Substitutions in a minibinder against a cyanobacterial PilT domain protein

The binder covers a mostly helical surface of a PilT protein domain protein from Cyanobacteriota, where aromatic and aliphatic side chains lie among a few polar ones. All structures and effects described here are computational predictions, evaluated where the two chains meet, and none is measured.

Target sequence: MQQYDSQPLVFLDTNVVAAYIRGESPSSRLFSDEIRKKLRLAINPIVLQELLFLPETQKNPERLDQLQQQVEMLYFNYEKAEEYFKNASDLRNRGVHASDVLILSSAAECDYLITYDQILRSLSSEKLEILTPEQLQQFCNRVGSF

Starting binder, 78 residues: NAYEKLFSGLSDKEKKKIVKAAKEAKKNPENIEAFLRIIKRYDPDLYRLFLSAWKKDPKIVKDLFFQLIFEFAFFLDK

This is the structural model for those sequences.
């Protein structure tokens, strides 16, 4: 019947979560009950730290608490983070910020990374697909039509 | 980014002091208070972040020390 053993694990970049906090579609739809039944949503301490400094989060701290109940916290894999550090010079030349390197290292443990950032999406590969929220929703519609 | 802001405003000696304290706190939680005293003088927002993380979820605080150390290395480009 169902041969998938686990739901895909989807890492959310700060700009996607920020759009959810602001109530903006399609990012807000990723947190619907329908989508969360199909996908596991995750962030890491970088995303959390960046969210804490956003004005909309500081204005409504209970929304961050609600978000934390809806996502998994992926604590750092230090070995993976150090692998990405070894490539940091190349990534910096491509315009990748230090915090994004740590986001990539966590997302490498996931099936998807969701972001609006075009530089990060340029790093998309077969091992880690990097999509916009819109593209993920299209994927979910296809998965739901097996 | 808060770490880029922090580091851009400090001398090399000040950056190394903060990073040394972060390394000691990452290694041994008994050193977290020493780090907090140092960071409070330079960046009250980061002070509150680390203090809040320490109270709520000690696993996050270790990752935040790793991030600080990592971003210092990345920012200064060894």
């Amino acid at each position: 019947m169902q041969q998938y053993d686990s739901q895909p694990l989807v890492f959310l970049d700060t700009n996607v979560v920020a759009a959810y906090i602001r109530g903006e579609s399609p990012s807000s739809r990723l947190f619907s009950d329908e989508i969360r039944k199909k996908l596991r949503l995750a962030i890491n301490p970088i995303v959390l730290q960046e969210l804490l400094f956003l004005p909309e989060t500081q204005k409504n701290p209970e929304r961050l608490d609600q978000l934390q109940q809806q996502v998994e916290m992926l604590y750092f894999n230090y070995e993976k983070a150090e692998e990405y550090f070894k490539n940091a010079s190349d990534l910096r030349n491509r315009g990748v910020h230090a915090s994004d390197v740590l986001i990539l290292s966590s997302a490498a443990e996931c099936d998807y990374l969701i972001t609006y950032d075009q530089i990060l999406r340029s790093l998309s590969s077969e091992k880690l697909e990097i999509l916009t929220p819109e593209q993920l929703q299209q994927f979910c519609n296809r998965v739901g039509s097996f | 980014n808060a770490y880029e802001k922090l580091f851009s405003g400090l001398s090399d000696k000040e950056k190394k002091k903060i990073v040394k304290a972060a390394k000691e706190a990452k290694k041994n939680p008994e050193n977290i208070e020493a780090f907090l005293r140092i960071i409070k003088r330079y960046d009250p927002d980061l002070y509150r972040l680390f203090l809040s993380a320490w109270k709520k979820d000690p696993k996050i605080v270790k990752d935040l020390f790793f991030q600080l150390i990592f971003e210092f290395a990345f920012f200064l480009d060894k």

The binder's fifth helix does most of the touching. Its D63 hydrogen-bonds to the target's Y78 and the backbone of F76, while its F66, F70 and F74 lie along a strip running from target F76 past F85 and L102 to R92. The binder's fourth helix rests against target F53. Each mutant is made from the current lead, initially this starting design, and compared with it. All substitutions are in the binder.

With E71R, F74W and D77T, predicted affinity falls. R71 only grazes target I46, A98 and S99, where the glutamate rested on A98. W74 keeps the phenylalanine's contacts and adds target F85, while T77 trades a salt bridge with target R92 for a hydrogen bond and a contact with F85. Losing that charge pair may contribute, but the three effects cannot be separated.

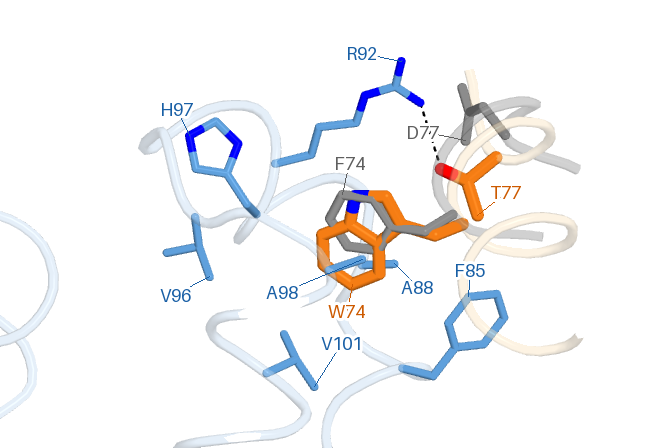
F74W and D77T near target F85, R92 and H97, with old side chains in gray, new ones in orange and target residues in blue. The close-ups each come from a single predicted structure, whose polar contacts are dashed; the text goes by what most predictions agree on, which may be fewer bonds.

L36F with F74Y gives a large predicted gain. Position 36, in the third helix, has no lasting contact with the target as either residue. Y74 keeps the ring's contacts with target A88, R92, H97, A98 and V101, adds F85, and forms a hydrogen bond to the backbone of V96. Tyrosine plausibly suits this site because it preserves aromatic packing while offering a hydroxyl to an exposed loop backbone, although L36F could help indirectly. Both substitutions are carried into the new lead.

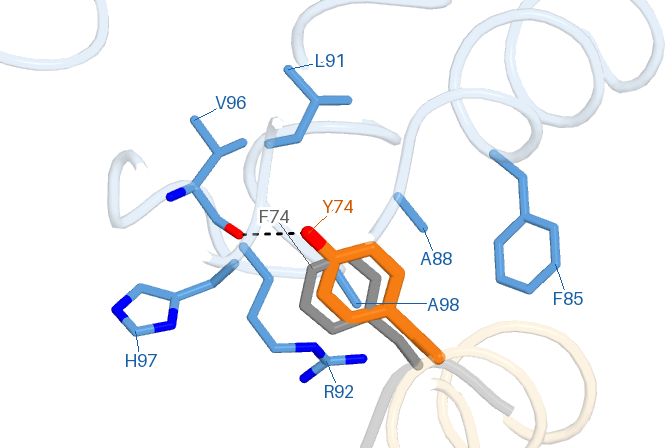
F74Y among target F85, A88, R92, V96 and H97.

K26A and A53L leave predicted affinity about where it was. Binder position 26 stays clear of the target, and the longer L53 reaches target L52. Meanwhile, binder Q67 loses a hydrogen bond to target Q49, so the added hydrophobic contact may be offset. The lead is unchanged.

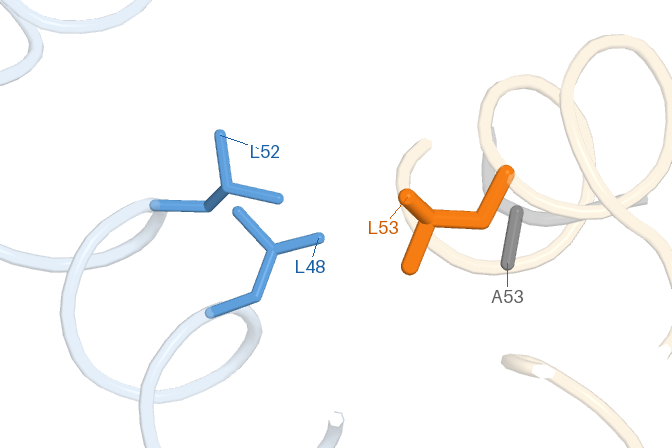
A53L beside target L48 and L52.

The calculation disfavors K26A combined with K78N. Neither binder position holds a steady contact with the target before or after, and the only addition is binder L49 meeting target L52. The contacts do not explain this loss.

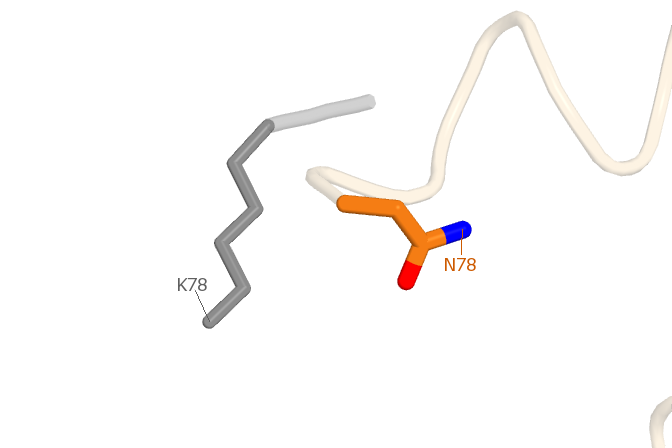
K78N with the old binder laid onto the new pose and no target residue near enough to draw.

Predicted affinity decreases sharply for F66A with F70L, and the binder can no longer be placed reliably. In the lead, F66 lies against target F76, Y78, A81 and L102, and F70 continues across A81, F85, A98, V101 and L102. Shrinking both rings at once probably leaves too little hydrophobic surface to cover this strip.

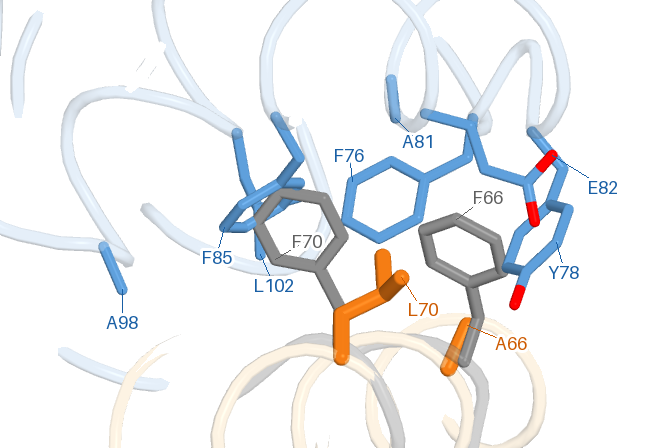
F66A and F70L facing target F76, Y78, F85 and L102.

D63G with D77V brings a large predicted loss, again without a dependable model of the complex. Glycine removes the carboxylate that hydrogen-bonds to target Y78 and the F76 backbone, and it also tends to destabilize helices. Valine cannot make the hydrogen bond that D77 has with target S89 in this lead. Either change could be responsible.

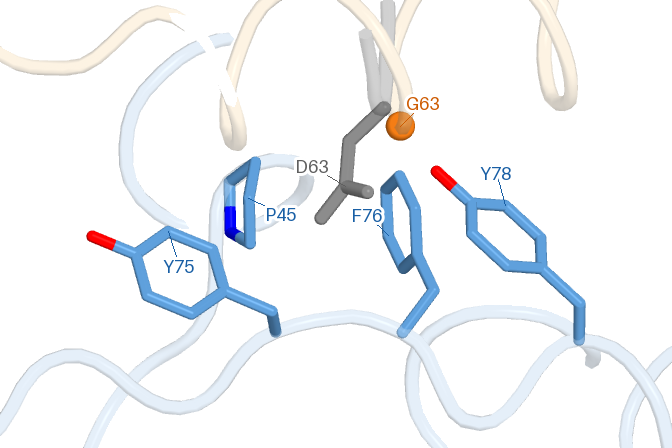
D63G next to target P45, Y75, F76 and Y78.

The mutant carrying K59V and F70W is strongly disfavored by the calculation, and its position on the target is uncertain. K59 had rested on target Y75, which a short, branched valine may not reach. Tryptophan may be too bulky for the space F70 occupies between target F85 and L102.

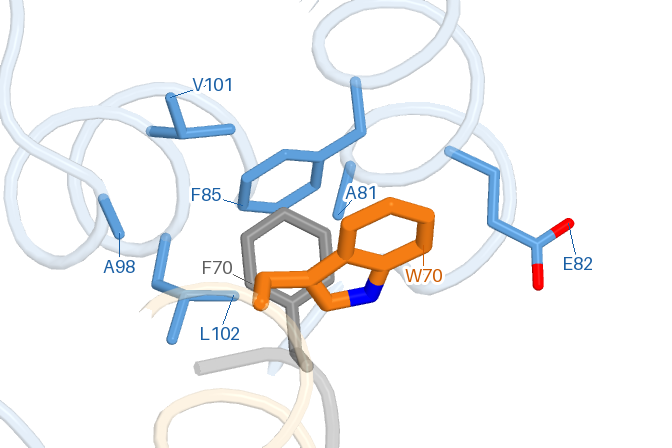
F70W among target A81, F85, V101 and L102.

For K26A, F66Y and Q67H together, predicted affinity falls steeply. Position 26 remains out of contact. Y66 keeps target F76 and Y78 but loses A81 and L102, while H67 keeps I46 and L102 but gives up F76 and the glutamine's hydrogen bond to Q49. Binder F70 also comes away from target A98 and V101, suggesting that the central helix sits less snugly.

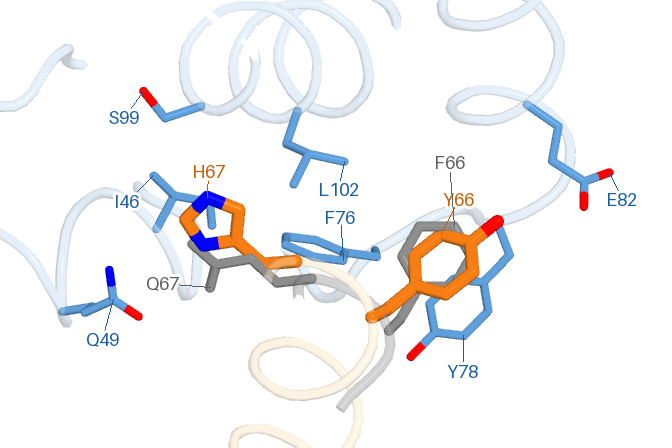
F66Y and Q67H with target I46, Q49, F76, Y78 and L102.

A53L, K62F and K78N produce no clear change in predicted affinity. L53 again meets target L52, F62 only brushes the target Y78 that the lysine lay against, and N78 reaches target R92. Binder Y74 and D77 lose their backbone hydrogen bonds to R92, which may cancel any benefit. None of the three is carried forward from this mutant.

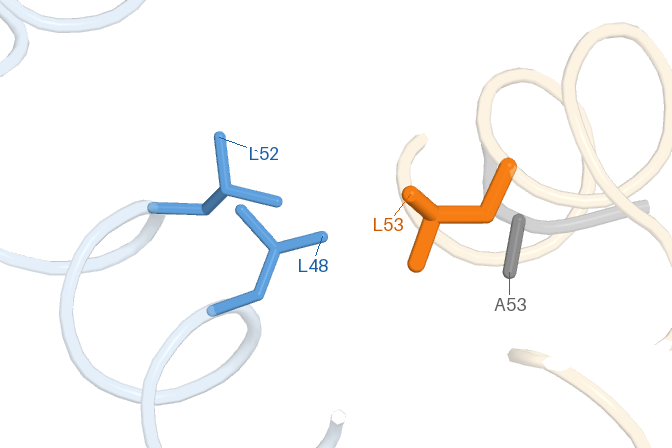
A53L alongside target L48 and L52.

Combining D63M and F66W causes a large predicted loss and leaves the binding arrangement unresolved. Methionine cannot reproduce the aspartate's hydrogen bonds to target F76 and Y78. Tryptophan, a helical turn away, adds bulk against the same two residues, so lost polar contacts and crowding are both plausible causes.

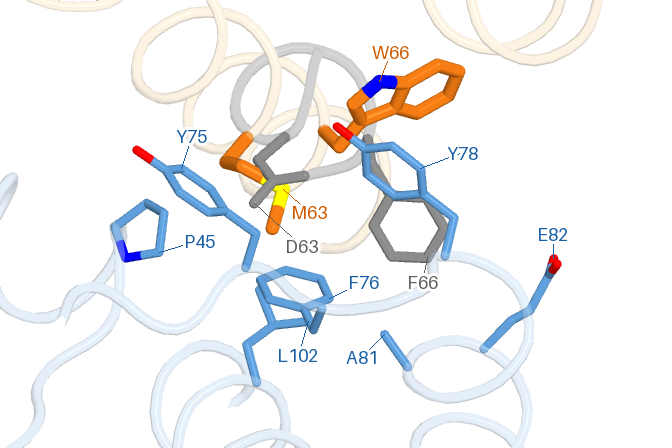
D63M and F66W around target Y75, F76, Y78 and L102.

With L49I and D57N, predicted affinity decreases greatly. I49 retains target Q49 and F53 and adds L52. N57 still hydrogen-bonds to target Y75 but no longer lies against it, and the contacts of binder K62 with target Y78 and of the D77 backbone with R92 disappear. These modest shifts do not readily account for so large a loss.

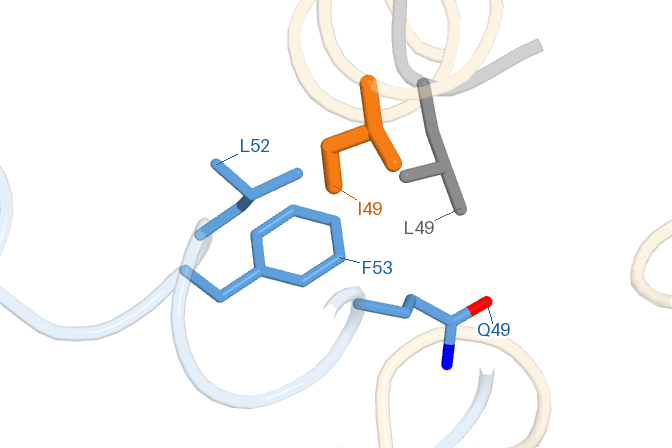
L49I facing target Q49, L52 and F53.

Predicted affinity holds roughly steady with F70M and D77E. M70 touches target E82 and F85, letting go of A81, A98, V101 and L102, and E77 loses the aspartate's bonds to target S89 and R92. Binder A2 and L46 regain target F53, perhaps compensating. A flexible hydrophobic side chain can apparently stand in for the ring at 70, but the lead keeps phenylalanine.

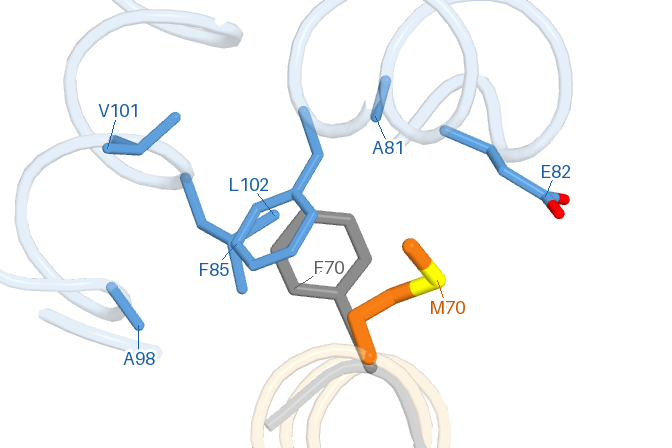
F70M near target E82, F85 and L102.

K26A, F66Y and F75N together are about neutral in the calculation, so the lead stays. A26 makes no contact, and N75 just skims target R92. This time Y66 retains all the phenylalanine's partners and adds a hydrogen bond to target E82. Tyrosine can therefore fit here, which suggests that Q67H, or its pairing with F66Y, caused the earlier loss.

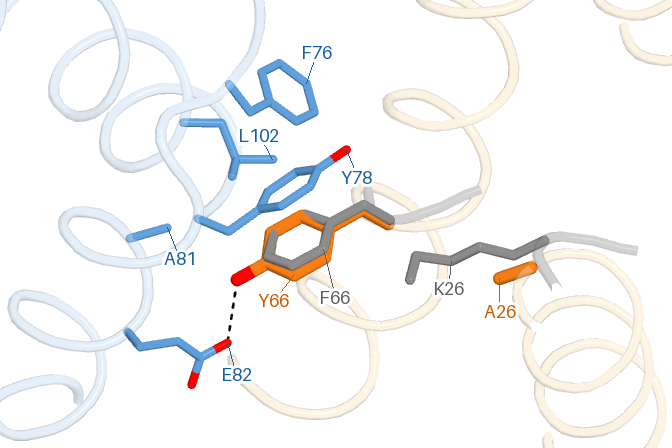
F66Y and K26A, with target F76, Y78, E82 and L102 drawn.

F66Y paired with E71M sends predicted affinity far down, and no trustworthy placement emerges. Because F66Y is tolerated in the preceding mutant, suspicion falls on E71M or the combination. E71 rests on target A98, and a polar residue may suit that spot better, though the lead shows no hydrogen bond or salt bridge there.

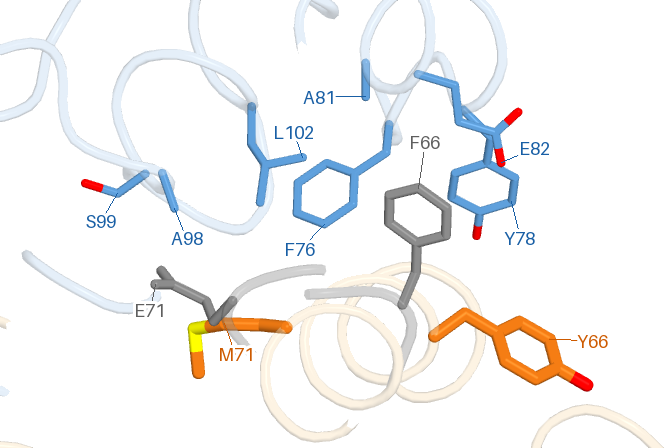
F66Y and E71M near target Y78, A98 and S99, with the mutant laid onto the earlier design's pose.

L64I with E71L is also a large predicted loss, with the complex too uncertain to read. L64 only grazes target Q49, but the branching of isoleucine could disturb the binder's helix. Leucine at 71 again removes the glutamate beside target A98. Arginine, methionine and leucine have each appeared there in disfavored mutants, hinting that glutamate matters without isolating it.

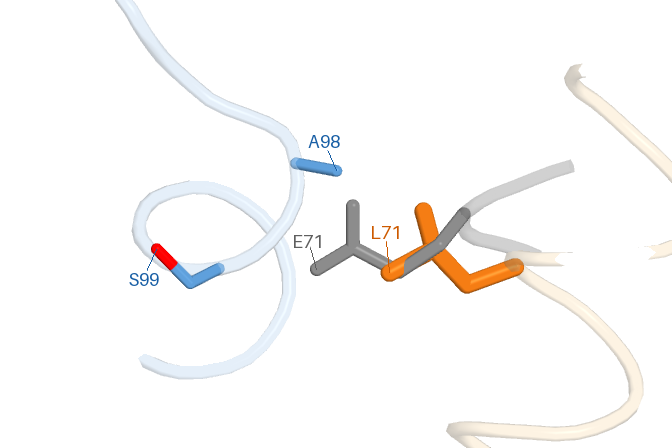
E71L by target A98 and S99, with the mutant laid onto the earlier design's pose.

The calculation heavily disfavors D57N with D63E and gives no reliable fit to the target. D57N neutralizes the binder's partner for target Y75, while D63E keeps the charge but moves it one carbon farther out. The bonds to target F76 and Y78 may need aspartate's exact reach. However, D57N also appears in an earlier large loss and could explain this one.

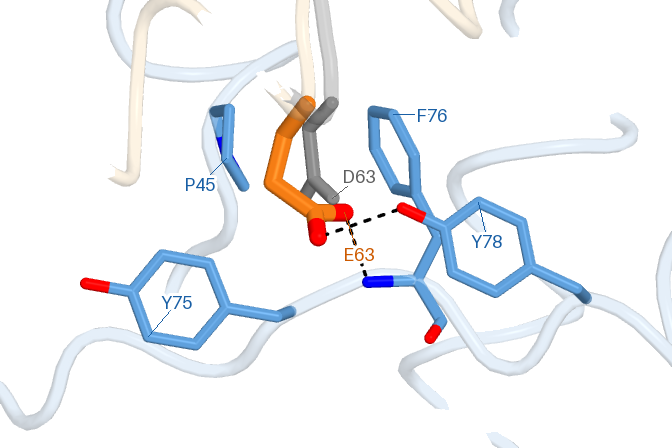
D63E against target P45, Y75, F76 and Y78.

Predicted affinity drops a long way with Y3R and K62M, and the binder's placement becomes doubtful. In the lead, Y3 has only a glancing contact with target Q49, and K62 lies against target Y78. Lysine at 62 was already replaced in a neutral mutant, so the arginine is the likelier culprit, perhaps by disturbing the binder's own packing. The contacts leave this unsettled.

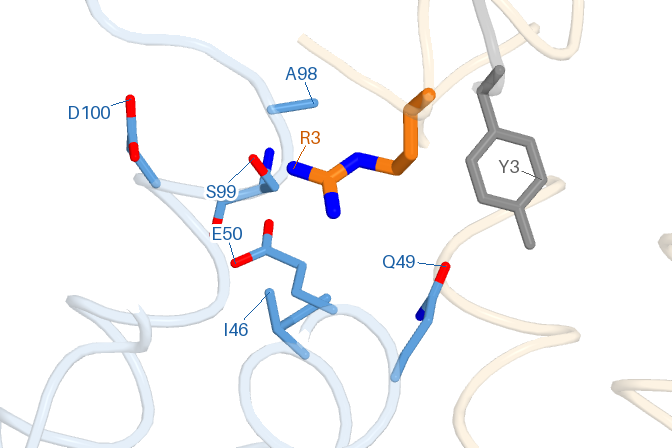
Y3R near target I46, Q49 and E50, with the mutant laid onto the earlier design's pose.

With K62F and F75N, predicted affinity rises. F62 only brushes target Y78, N75 gains a faint contact with target R92, and binder I60 leaves target Y75. Little here explains the gain, and each substitution has previously appeared in a neutral mutant. Replacing a phenylalanine that made no steady target contact with a polar residue may help indirectly. Both substitutions pass into the new lead.

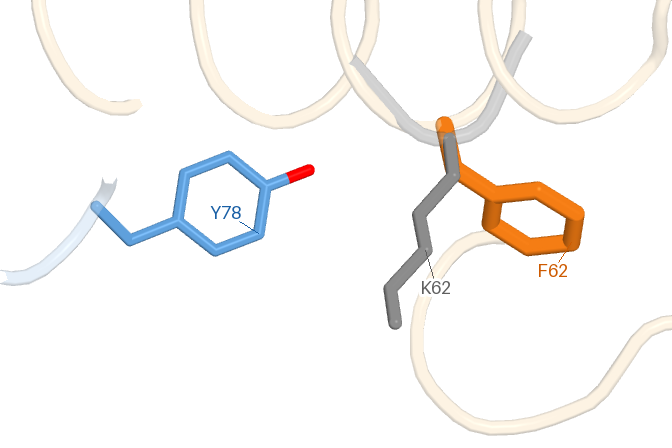
K62F beside target Y78.

A2L, K26A and D77E increase predicted affinity. L2 keeps the alanine's backbone hydrogen bond to target Q49, and A26 remains out of contact. Where D77 in this lead only grazes target R92, E77 forms a backbone hydrogen bond to it and lies against F85. Binder K5 also meets target F53, while L49 leaves Q49. Glutamate's extra length may help, but it made no steady contact alongside F70M, so any benefit seems to depend on context. All three substitutions are kept.

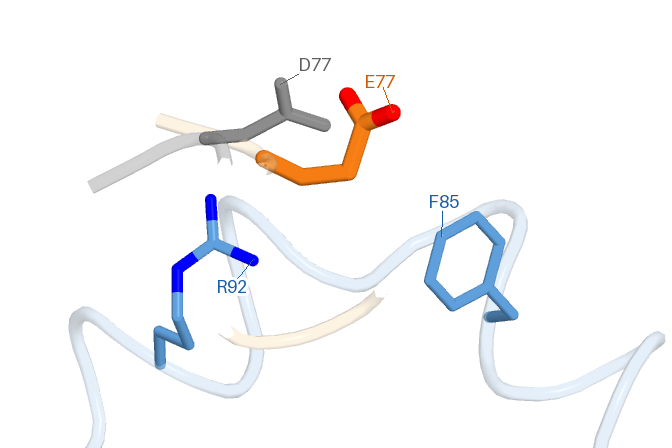
D77E near target F85 and R92.

This mutant is the best design overall, with a confidently modelled interface and a large predicted gain over the start. It carries A2L, K26A, L36F, K62F, F74Y, F75N and D77E.

Final binder: NLYEKLFSGLSDKEKKKIVKAAKEAAKNPENIEAFFRIIKRYDPDLYRLFLSAWKKDPKIVFDLFFQLIFEFAYNLEK

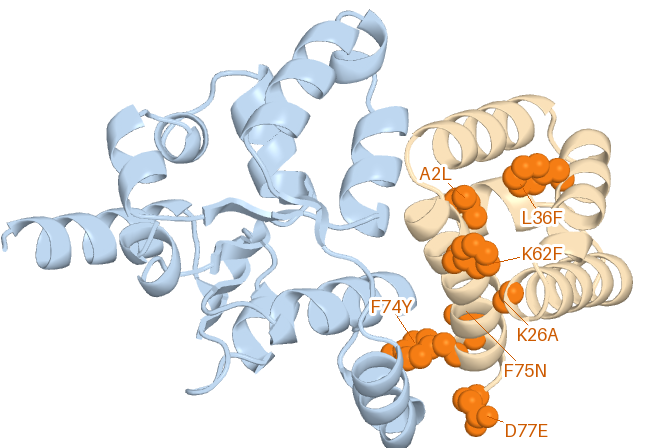
The final complex, with the target in pale blue, the binder in pale orange and side chains that differ from the start as orange spheres.

For this target, the predictions favor a helix that lays hydrophobic side chains along the strip from target F76 to V101 and L102, with polar anchors at both ends. At binder position 74 they favor tyrosine, whose ring meets target F85 and H97 while its hydroxyl can reach the V96 backbone. Phenylalanine serves at 66 and 70, with tyrosine at 66 and methionine at 70 tolerated in some combinations. At the other end, they favor keeping D63 for target F76 and Y78, D57 for Y75, and Q67 for Q49. Binder E71 is best retained over target A98, leucines at 46 and 49 cover target F53, and an acidic residue at 77 sits well near target F85 and R92.

The predictions argue against shrinking both central rings, putting tryptophan at 66 or 70, replacing D57, D63, Q67 or E71, and placing arginine at 3. Every mutant changes several residues at once, so these cautions apply most firmly to the combinations tried.